Biochemist: The target is the bacterial polyketide biosynthesis acyl-carrier-protein AcpK.

Target sequence: MTVDDIRSLIEQAVRQVVPGIGERRIDASDSLEALGADSMDRADIVMDVLAGMQLRVPLVETFGPRDIGELATRLHALSGQSAQRRG

Starting minibinder: SSSSEEEEAEAEKLIAKAKKEVKKMVEGKESIFFADDLEEARKGGFAKINRLLVKMLKLFKKARAILKRKGKKEGVEEVLEVFEEAMKLMQ

Computed backbone of the complex, before any changes:
């Protein structure tokens, strides 16, 4: 699963979770807050993405990123740590 | 009349359940720090915390949805405040 795949999961979750988002363009530089997400929406989005990635990490490991691009990169890095033992 | 009151009572019940899950998350976070040094024990603790977060979030979302449909703006704000407080405890 690439960073771009994870960004797509994030965007899909944002559209499902944030009321009134509609067809608004979502860029990697957007923060979830700027898109209208409250703290529950942000947690909901991240947990939906984690489930779609089948990634089992605590939500606190996903804190810190300020925009969607940084979040996708963080989640990709976390998934890479889990996948290292497969190869 | 009874269905409307039942929904409001359900929302309050969901909030109470979510608060219980917050307490479990706080306790689980502390036990991860004091677990034996096995990586398997830490992975199990993280999975438990994520499961509790999912349960908590589902409960708060249901409560928020009910309160929003019933026009209980103060109740919706209360749910958000409780959730934000819980998330600060996890940081």
């Amino acid at each position: 699963m690439t960073v771009d795949d994870i960004r797509s999961l994030i965007e899909q979750a944002v559209r499902q979770v944030v009321p009134g988002i509609g067809e608004r363009r979502i860029d990697a530089s957007d923060s979830l807050e700027a898109l209208g997400a409250d703290s529950m929406d942000r947690a909901d989005i991240v947990m939906d993405v984690l489930a779609g990635m089948q990634l089992r990490v605590p939500l606190v490991e996903t804190f810190g990123p300020r925009d969607i691009g940084e979040l996708a990169t963080r989640l990709h890095a976390l998934s890479g740590q889990s996948a290292q033992r497969r190869g | 009349s009874s269905s409307s009151e039942e929904e409001e009572a359900e929302a309050e019940k969901l909030i109470a359940k979510a608060k219980k899950e917050v307490k479990k998350m706080v306790e689980g976070k502390e036990s991860i720090f004091f677990a034996d040094d096995l990586e398997e024990a830490r992975k199990g603790g993280f999975a438990k915390i994520n499961r509790l977060l999912v349960k908590m979030l589902k409960l708060f979302k249901k409560a928020r949805a009910i309160l929003k449909r019933k026009g209980k703006k103060e109740g919706v704000e209360e749910v958000l405040e409780v959730f934000e407080e819980a998330m600060k405890l996890m940081q």

Structural biologist: Every structure and binding outcome here is computed, and none is measured.

Biochemist: The binder's Phe60 and Phe83 both rest against target Met40, and Phe83 also meets target Ser39. Is F60H with F83Y a gain-of-affinity pair?

Structural biologist: No, predicted affinity falls, so the starting design remains the current lead. No reliable bound arrangement emerges. Polar groups may be unwelcome beside the greasy methionine, though I can't blame either mutation alone.

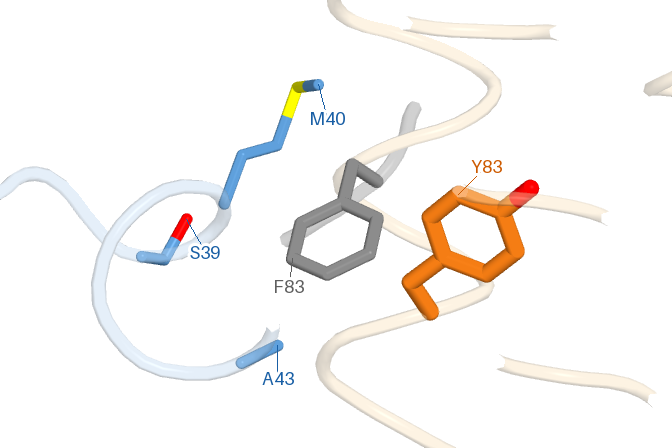
F83Y overlaid on the earlier pose, with the old side chain gray, the new one orange, and target Ser39, Met40 and Ala43 blue. Throughout, dashed lines are the polar contacts of just the one model drawn; the text goes by what most predictions agree on, which may be fewer bonds.

Biochemist: Binder Asn50 touches target Pro58 and hydrogen-bonds to the Leu59 backbone, while binder Glu84 touches and hydrogen-bonds to target Ser39. Might N50Q with E84D bind more poorly?

Structural biologist: No, binding is expected to be similar, and neither is kept. Gln50 loses the backbone bond and only grazes target Met47, while Asp84 still bonds to Ser39. That suggests the backbone bond is dispensable.

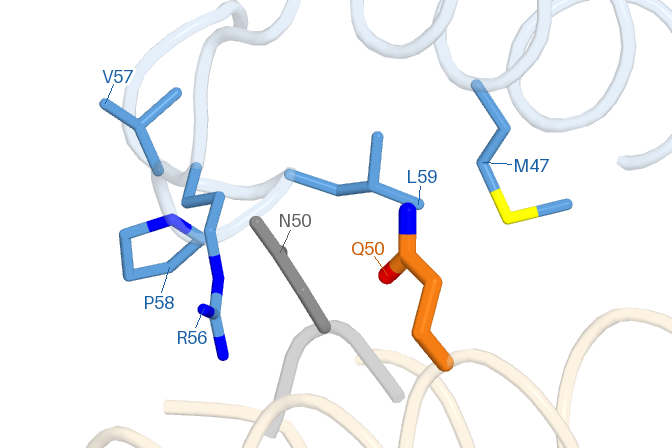
N50Q beside target Met47, Pro58 and Leu59.

Biochemist: Binder Glu39 has no steady target contact, and binder Lys43 sits near the similarly positive target Arg85. Do E39N and K43Y disrupt association?

Structural biologist: No, modelled association is unaffected, and the current lead stays. Neither new residue engages the target, so the repulsion removed probably matters little.

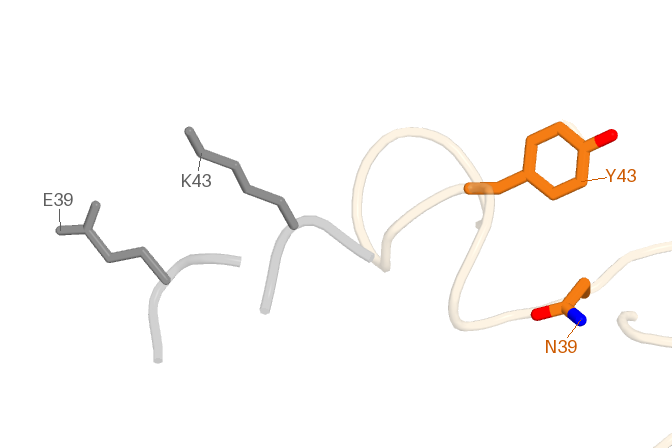
K43Y and E39N, with the old binder overlaid on the new pose and no target residue close enough to draw.

Biochemist: N50F replaces the asparagine by target Pro58 and Leu59, and V79Y replaces a helix 3 valine touching target Met40. How is the thermodynamic favourability of binding affected?

Structural biologist: It goes down in the prediction, and both are dropped. The complex is too uncertain to read contacts from, but one or both rings may be too bulky for these sites.

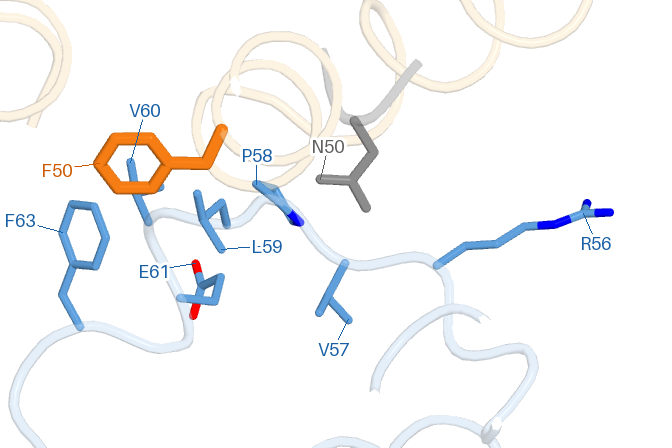
N50F overlaid on the earlier pose, near target Pro58, Leu59, Val60 and Phe63.

Biochemist: Binder Lys61 lies against target Met40 and Asp44, forming a salt bridge with the latter, and binder Met87 touches target Phe63. Would K61Y with M87I be a gain or a loss?

Structural biologist: A predicted loss, so neither carries forward. The binder has no dependable placement. Removing the charge that pairs with Asp44 is a plausible cause, although the branched isoleucine could also fit badly.

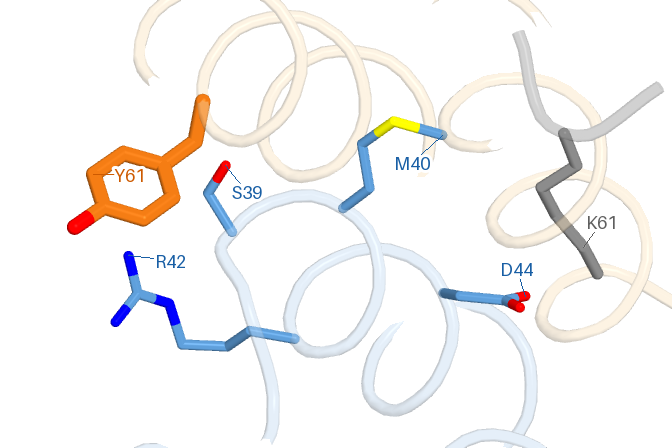
K61Y overlaid on the earlier pose, with target Ser39, Met40, Arg42 and Asp44.

Biochemist: Leu53, on the binder's helix 2, leans on target Leu59. Is L53Y likely to hurt the interaction?

Structural biologist: No, it is predicted to help, and this variant becomes the current lead. Tyr53 keeps Leu59 and also reaches target Met47, while binder Asn50 now nestles against Leu59 too. The larger ring probably helps by spanning neighbouring hydrophobic side chains.

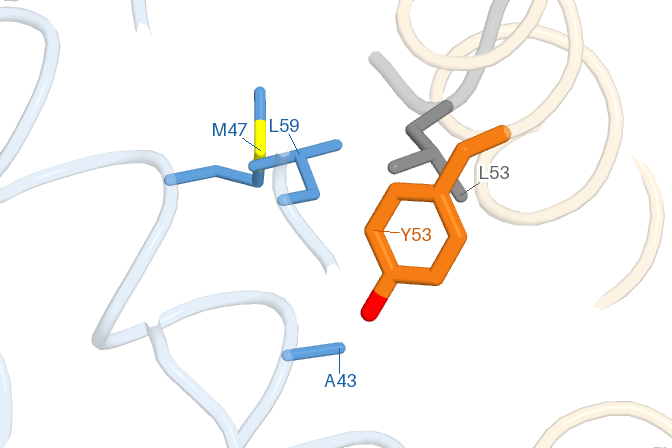
L53Y with target Ala43, Met47 and Leu59.

Biochemist: In this lead, binder Phe46 touches target Pro58, and binder Leu80 touches target Asp38 and Met40. Do F46K and L80V raise affinity?

Structural biologist: No, they reduce computed affinity and are discarded. Both new residues keep those partners, but binder Tyr53 loses target Met47, and binder Asn50 loses its packing with target Leu59 and a hydrogen bond to the target's Val57 backbone. Helix 2 may shift, through either mutation.

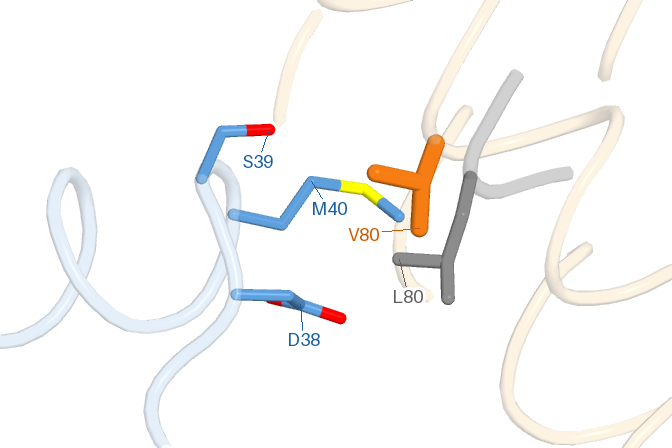
L80V with target Asp38, Ser39 and Met40.

Biochemist: Binder Leu57 sits on target Met40 and Ala43, and binder Met87 on target Phe63. Might the L57F, M87L variant bind more poorly?

Structural biologist: No, better binding is expected, and both enter the current lead. Phe57 covers target Met40, Ala43, Asp44 and Met47, whereas Leu87 only brushes target Ser39 and Phe63. Binder Val79 gains contact with Met40, though binder Phe46 and Asn50 give up contacts along target residues 57 to 59. The ring's broad coverage seems the likelier benefit, but no variant separates the two.

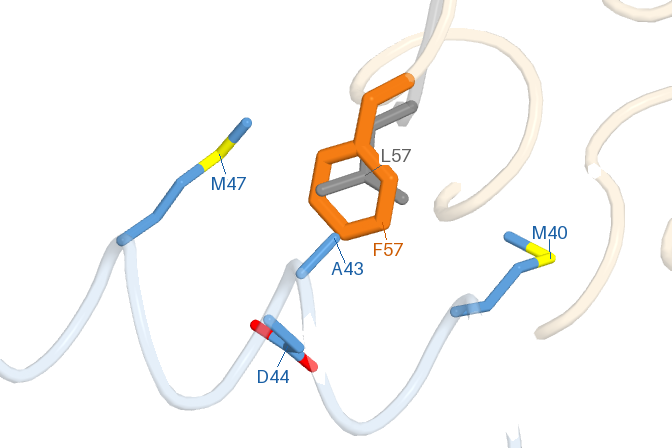
L57F with target Met40, Ala43, Asp44 and Met47.

Biochemist: Binder Glu84 still touches and hydrogen-bonds to target Ser39. Does E84D alone disrupt association?

Structural biologist: No, predicted association is about the same, and Glu84 stays. Aspartate loses the packing but keeps the hydrogen bond, so either acid's length seems adequate.

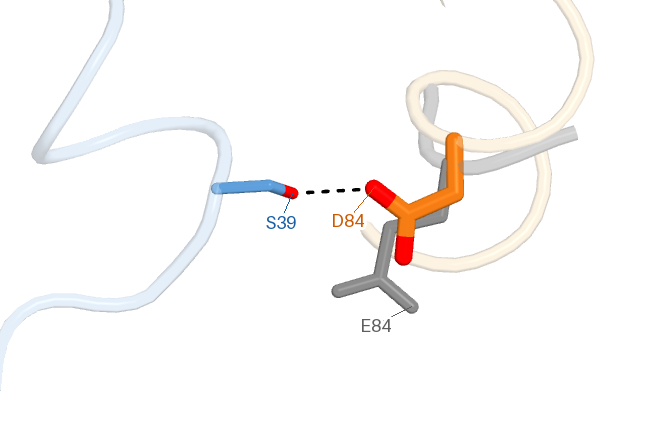
E84D beside target Ser39.

Biochemist: Binder Lys48 has no lasting target contact, and binder Phe60 now only skims target Met40. What do K48E and F60L do to the favourability of binding?

Structural biologist: It goes up in the model, and the current lead takes both. Glu48 makes no steady contact, and Leu60 still skims Met40. Binder Phe83 gains target Ala43, while binder Leu80 eases away from target Asp38. Subtle repacking is possible, but these contacts don't clearly explain the gain.

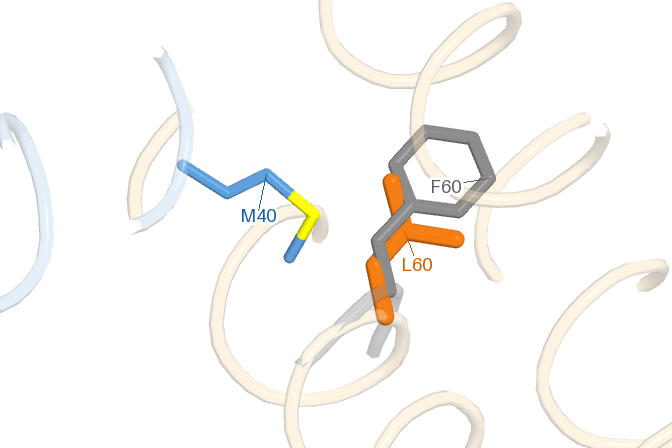
F60L beside target Met40.

Biochemist: Binder Arg64 forms salt bridges with target Asp38 and Asp41 and lies against Met40. Binder Leu80 lightly touches target Asp38, Ser39 and Met40. Would R64L with L80P be a gain or a loss?

Structural biologist: A large predicted loss, leaving the current lead in place. No convincing complex forms. Leucine cannot pair with the aspartates, and proline may distort helix 3, so either could be responsible.

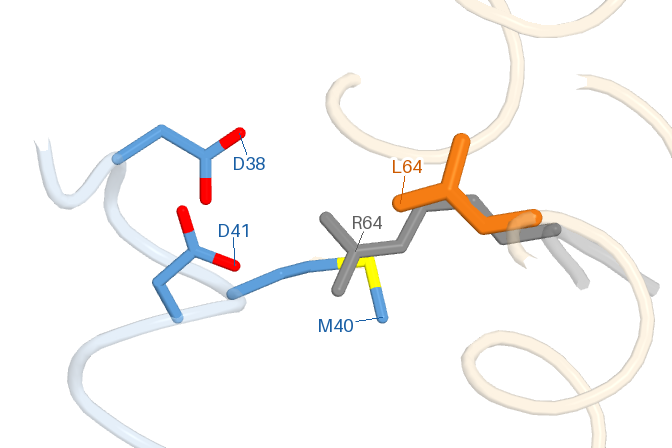
R64L with target Asp38, Met40 and Asp41.

Biochemist: Binder Leu87 now sits against target Phe63. Is L87F likely to hurt the interaction?

Structural biologist: Yes, the prediction is weaker binding, so Leu87 stays. Phe87 still meets Phe63, and the contacts don't explain the drop. The rigid ring may simply fit less comfortably.

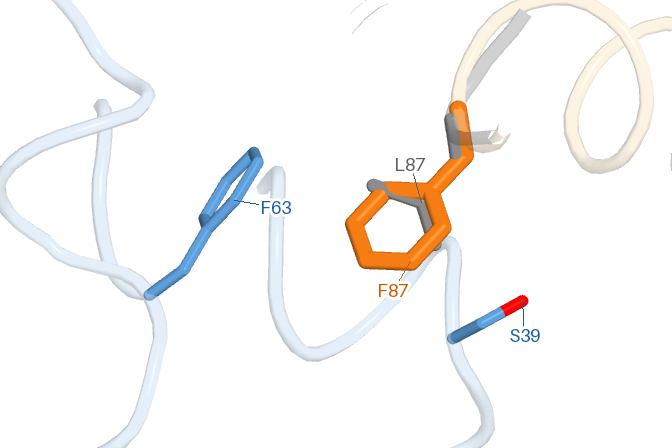
L87F with target Ser39 and Phe63.

Biochemist: Ser31 in the binder's helix 1 and Lys70 in its helix 2 have no steady target partners. Are S31A and K70A together a gain-of-affinity change?

Structural biologist: No, computed affinity is essentially unchanged, and neither is adopted. The alanines also stay off the interface, which probably accounts for it.

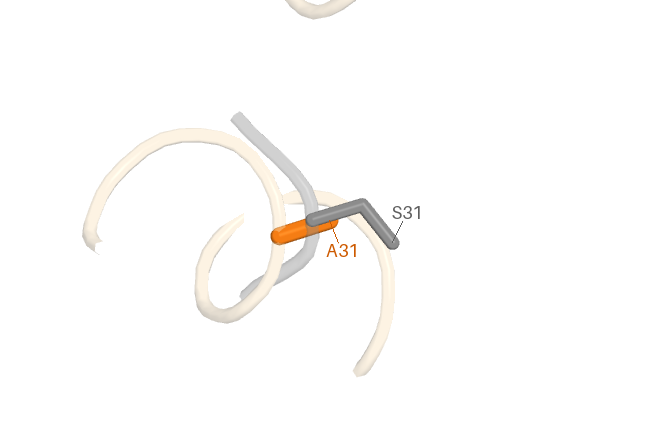
S31A, with no target residue near enough to draw.

Biochemist: Binder Asn50 touches target Pro58 and bonds to the Leu59 backbone, while binder Tyr53 spans target Met47 and Leu59. Might N50Y with Y53F bind more poorly?

Structural biologist: Yes, far poorer binding is expected, and both are rejected. Tyr50 loses the asparagine's contacts and merely grazes Met47, and Phe53 keeps only Leu59. Binder Met90 loses target Phe63, although binder Lys61 and Leu80 gain target Met40 and binder Gln91 gains target Val60. Glutamine at 50 loses the backbone bond without evident cost, so I suspect bulk there, the missing hydroxyl at 53, or both.

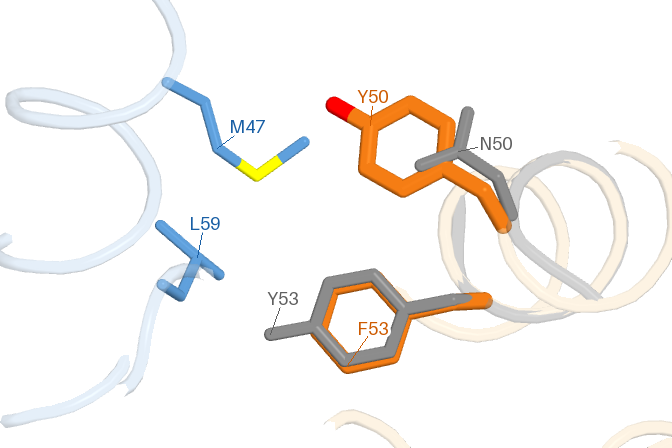
Y53F and N50Y near target Met47 and Leu59, with the old binder overlaid on the new pose.

Biochemist: Binder Arg64 pairs with target Asp38 and Asp41 and touches Met40, and binder Phe83 covers target Ser39, Met40 and Ala43. Do R64W and F83V disrupt association?

Structural biologist: Yes, modelled association is severely disrupted, and the current lead stands. There is no trustworthy bound structure. Tryptophan removes the positive charge and valine shrinks the hydrophobic cover, and either could be costly.

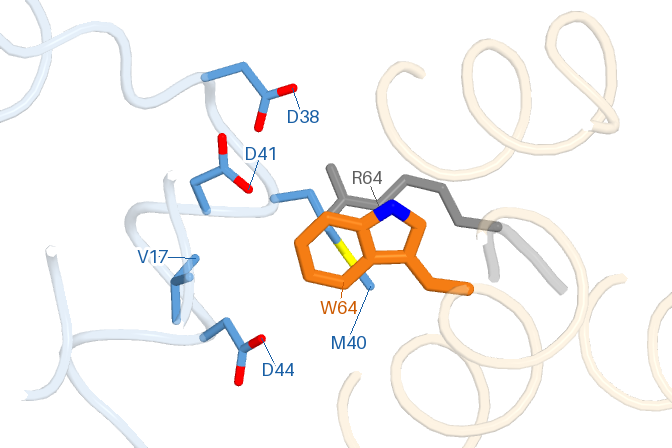
R64W with target Val17, Asp38, Met40, Asp41 and Asp44.

Biochemist: Binder Lys70 has no persistent target contact. How does K70A alone affect the favourability of binding?

Structural biologist: It is predicted to be about the same, so Lys70 stays. Ala70 has no steady partner either, suggesting this charge contributes little.

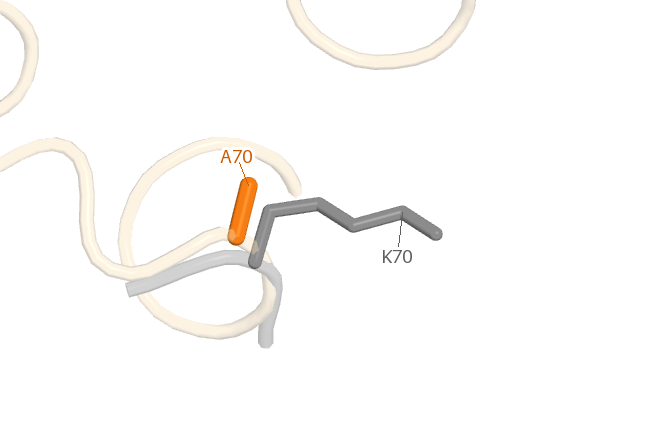
K70A, with no target residue within drawing range.

Biochemist: Neither Gly28 in the binder's helix 1 nor Met56 in its helix 2 steadily touches the target. Would G28V with M56L be a gain or a loss?

Structural biologist: A predicted gain, and both are kept. Neither new residue engages the target, but binder Met90 picks up target Leu59. Changed packing within the binder might position its helices better, though the contacts don't establish that, or which mutation matters.

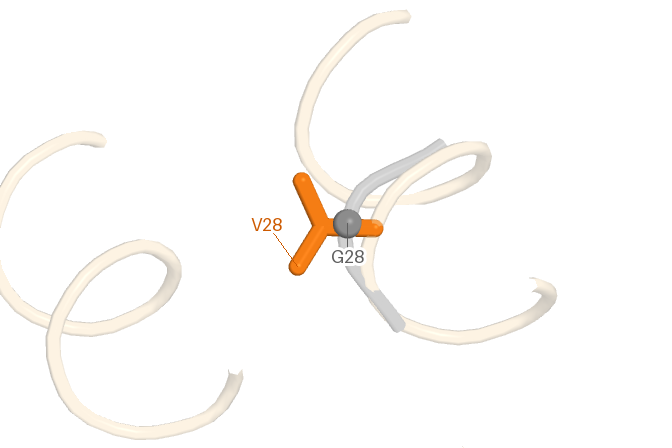
G28V, with no target residue close enough to show.

Biochemist: Which design comes out best overall?

Structural biologist: That one, carrying G28V, K48E, L53Y, M56L, L57F, F60L and M87L. It is predicted to bind far better than the start, with a confidently modelled interface.

Final sequence: SSSSEEEEAEAEKLIAKAKKEVKKMVEVKESIFFADDLEEARKGGFAEINRLYVKLFKLLKKARAILKRKGKKEGVEEVLEVFEEALKLMQ

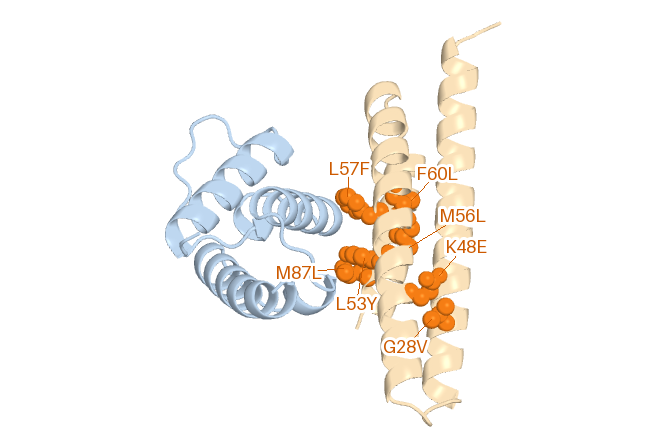
The whole final complex, with the target pale blue, the binder pale orange, and side chains that differ from the start as orange spheres.

Biochemist: So what does this target want from a binder?

Structural biologist: The predictions favour broad hydrophobic cover from helices 2 and 3, bordered by positive charge. Binder Tyr53 spans target Met47 and Leu59, and is the only improvement traced to a single mutation. Binder Phe57 and Phe83 lay rings over target Met40 and Ala43, with binder Val79 also touching Met40. Binder Leu87 and Met90 offer flexible nonpolar chains to target Phe63, with Met90 also reaching target Leu59 and Val60.

For the polar contacts, they favour binder Lys61 opposite target Asp44, binder Arg64 opposite target Asp38 and Asp41, either acid at binder position 84 for target Ser39, and an amide side chain at binder position 50.

They disfavour phenylalanine at binder position 87. On the less certain evidence of paired mutations, they also argue against rings at 50, polar rings at 60 and 83, shrinking Phe83, proline in helix 3, and removing the positive charge at 61 or 64.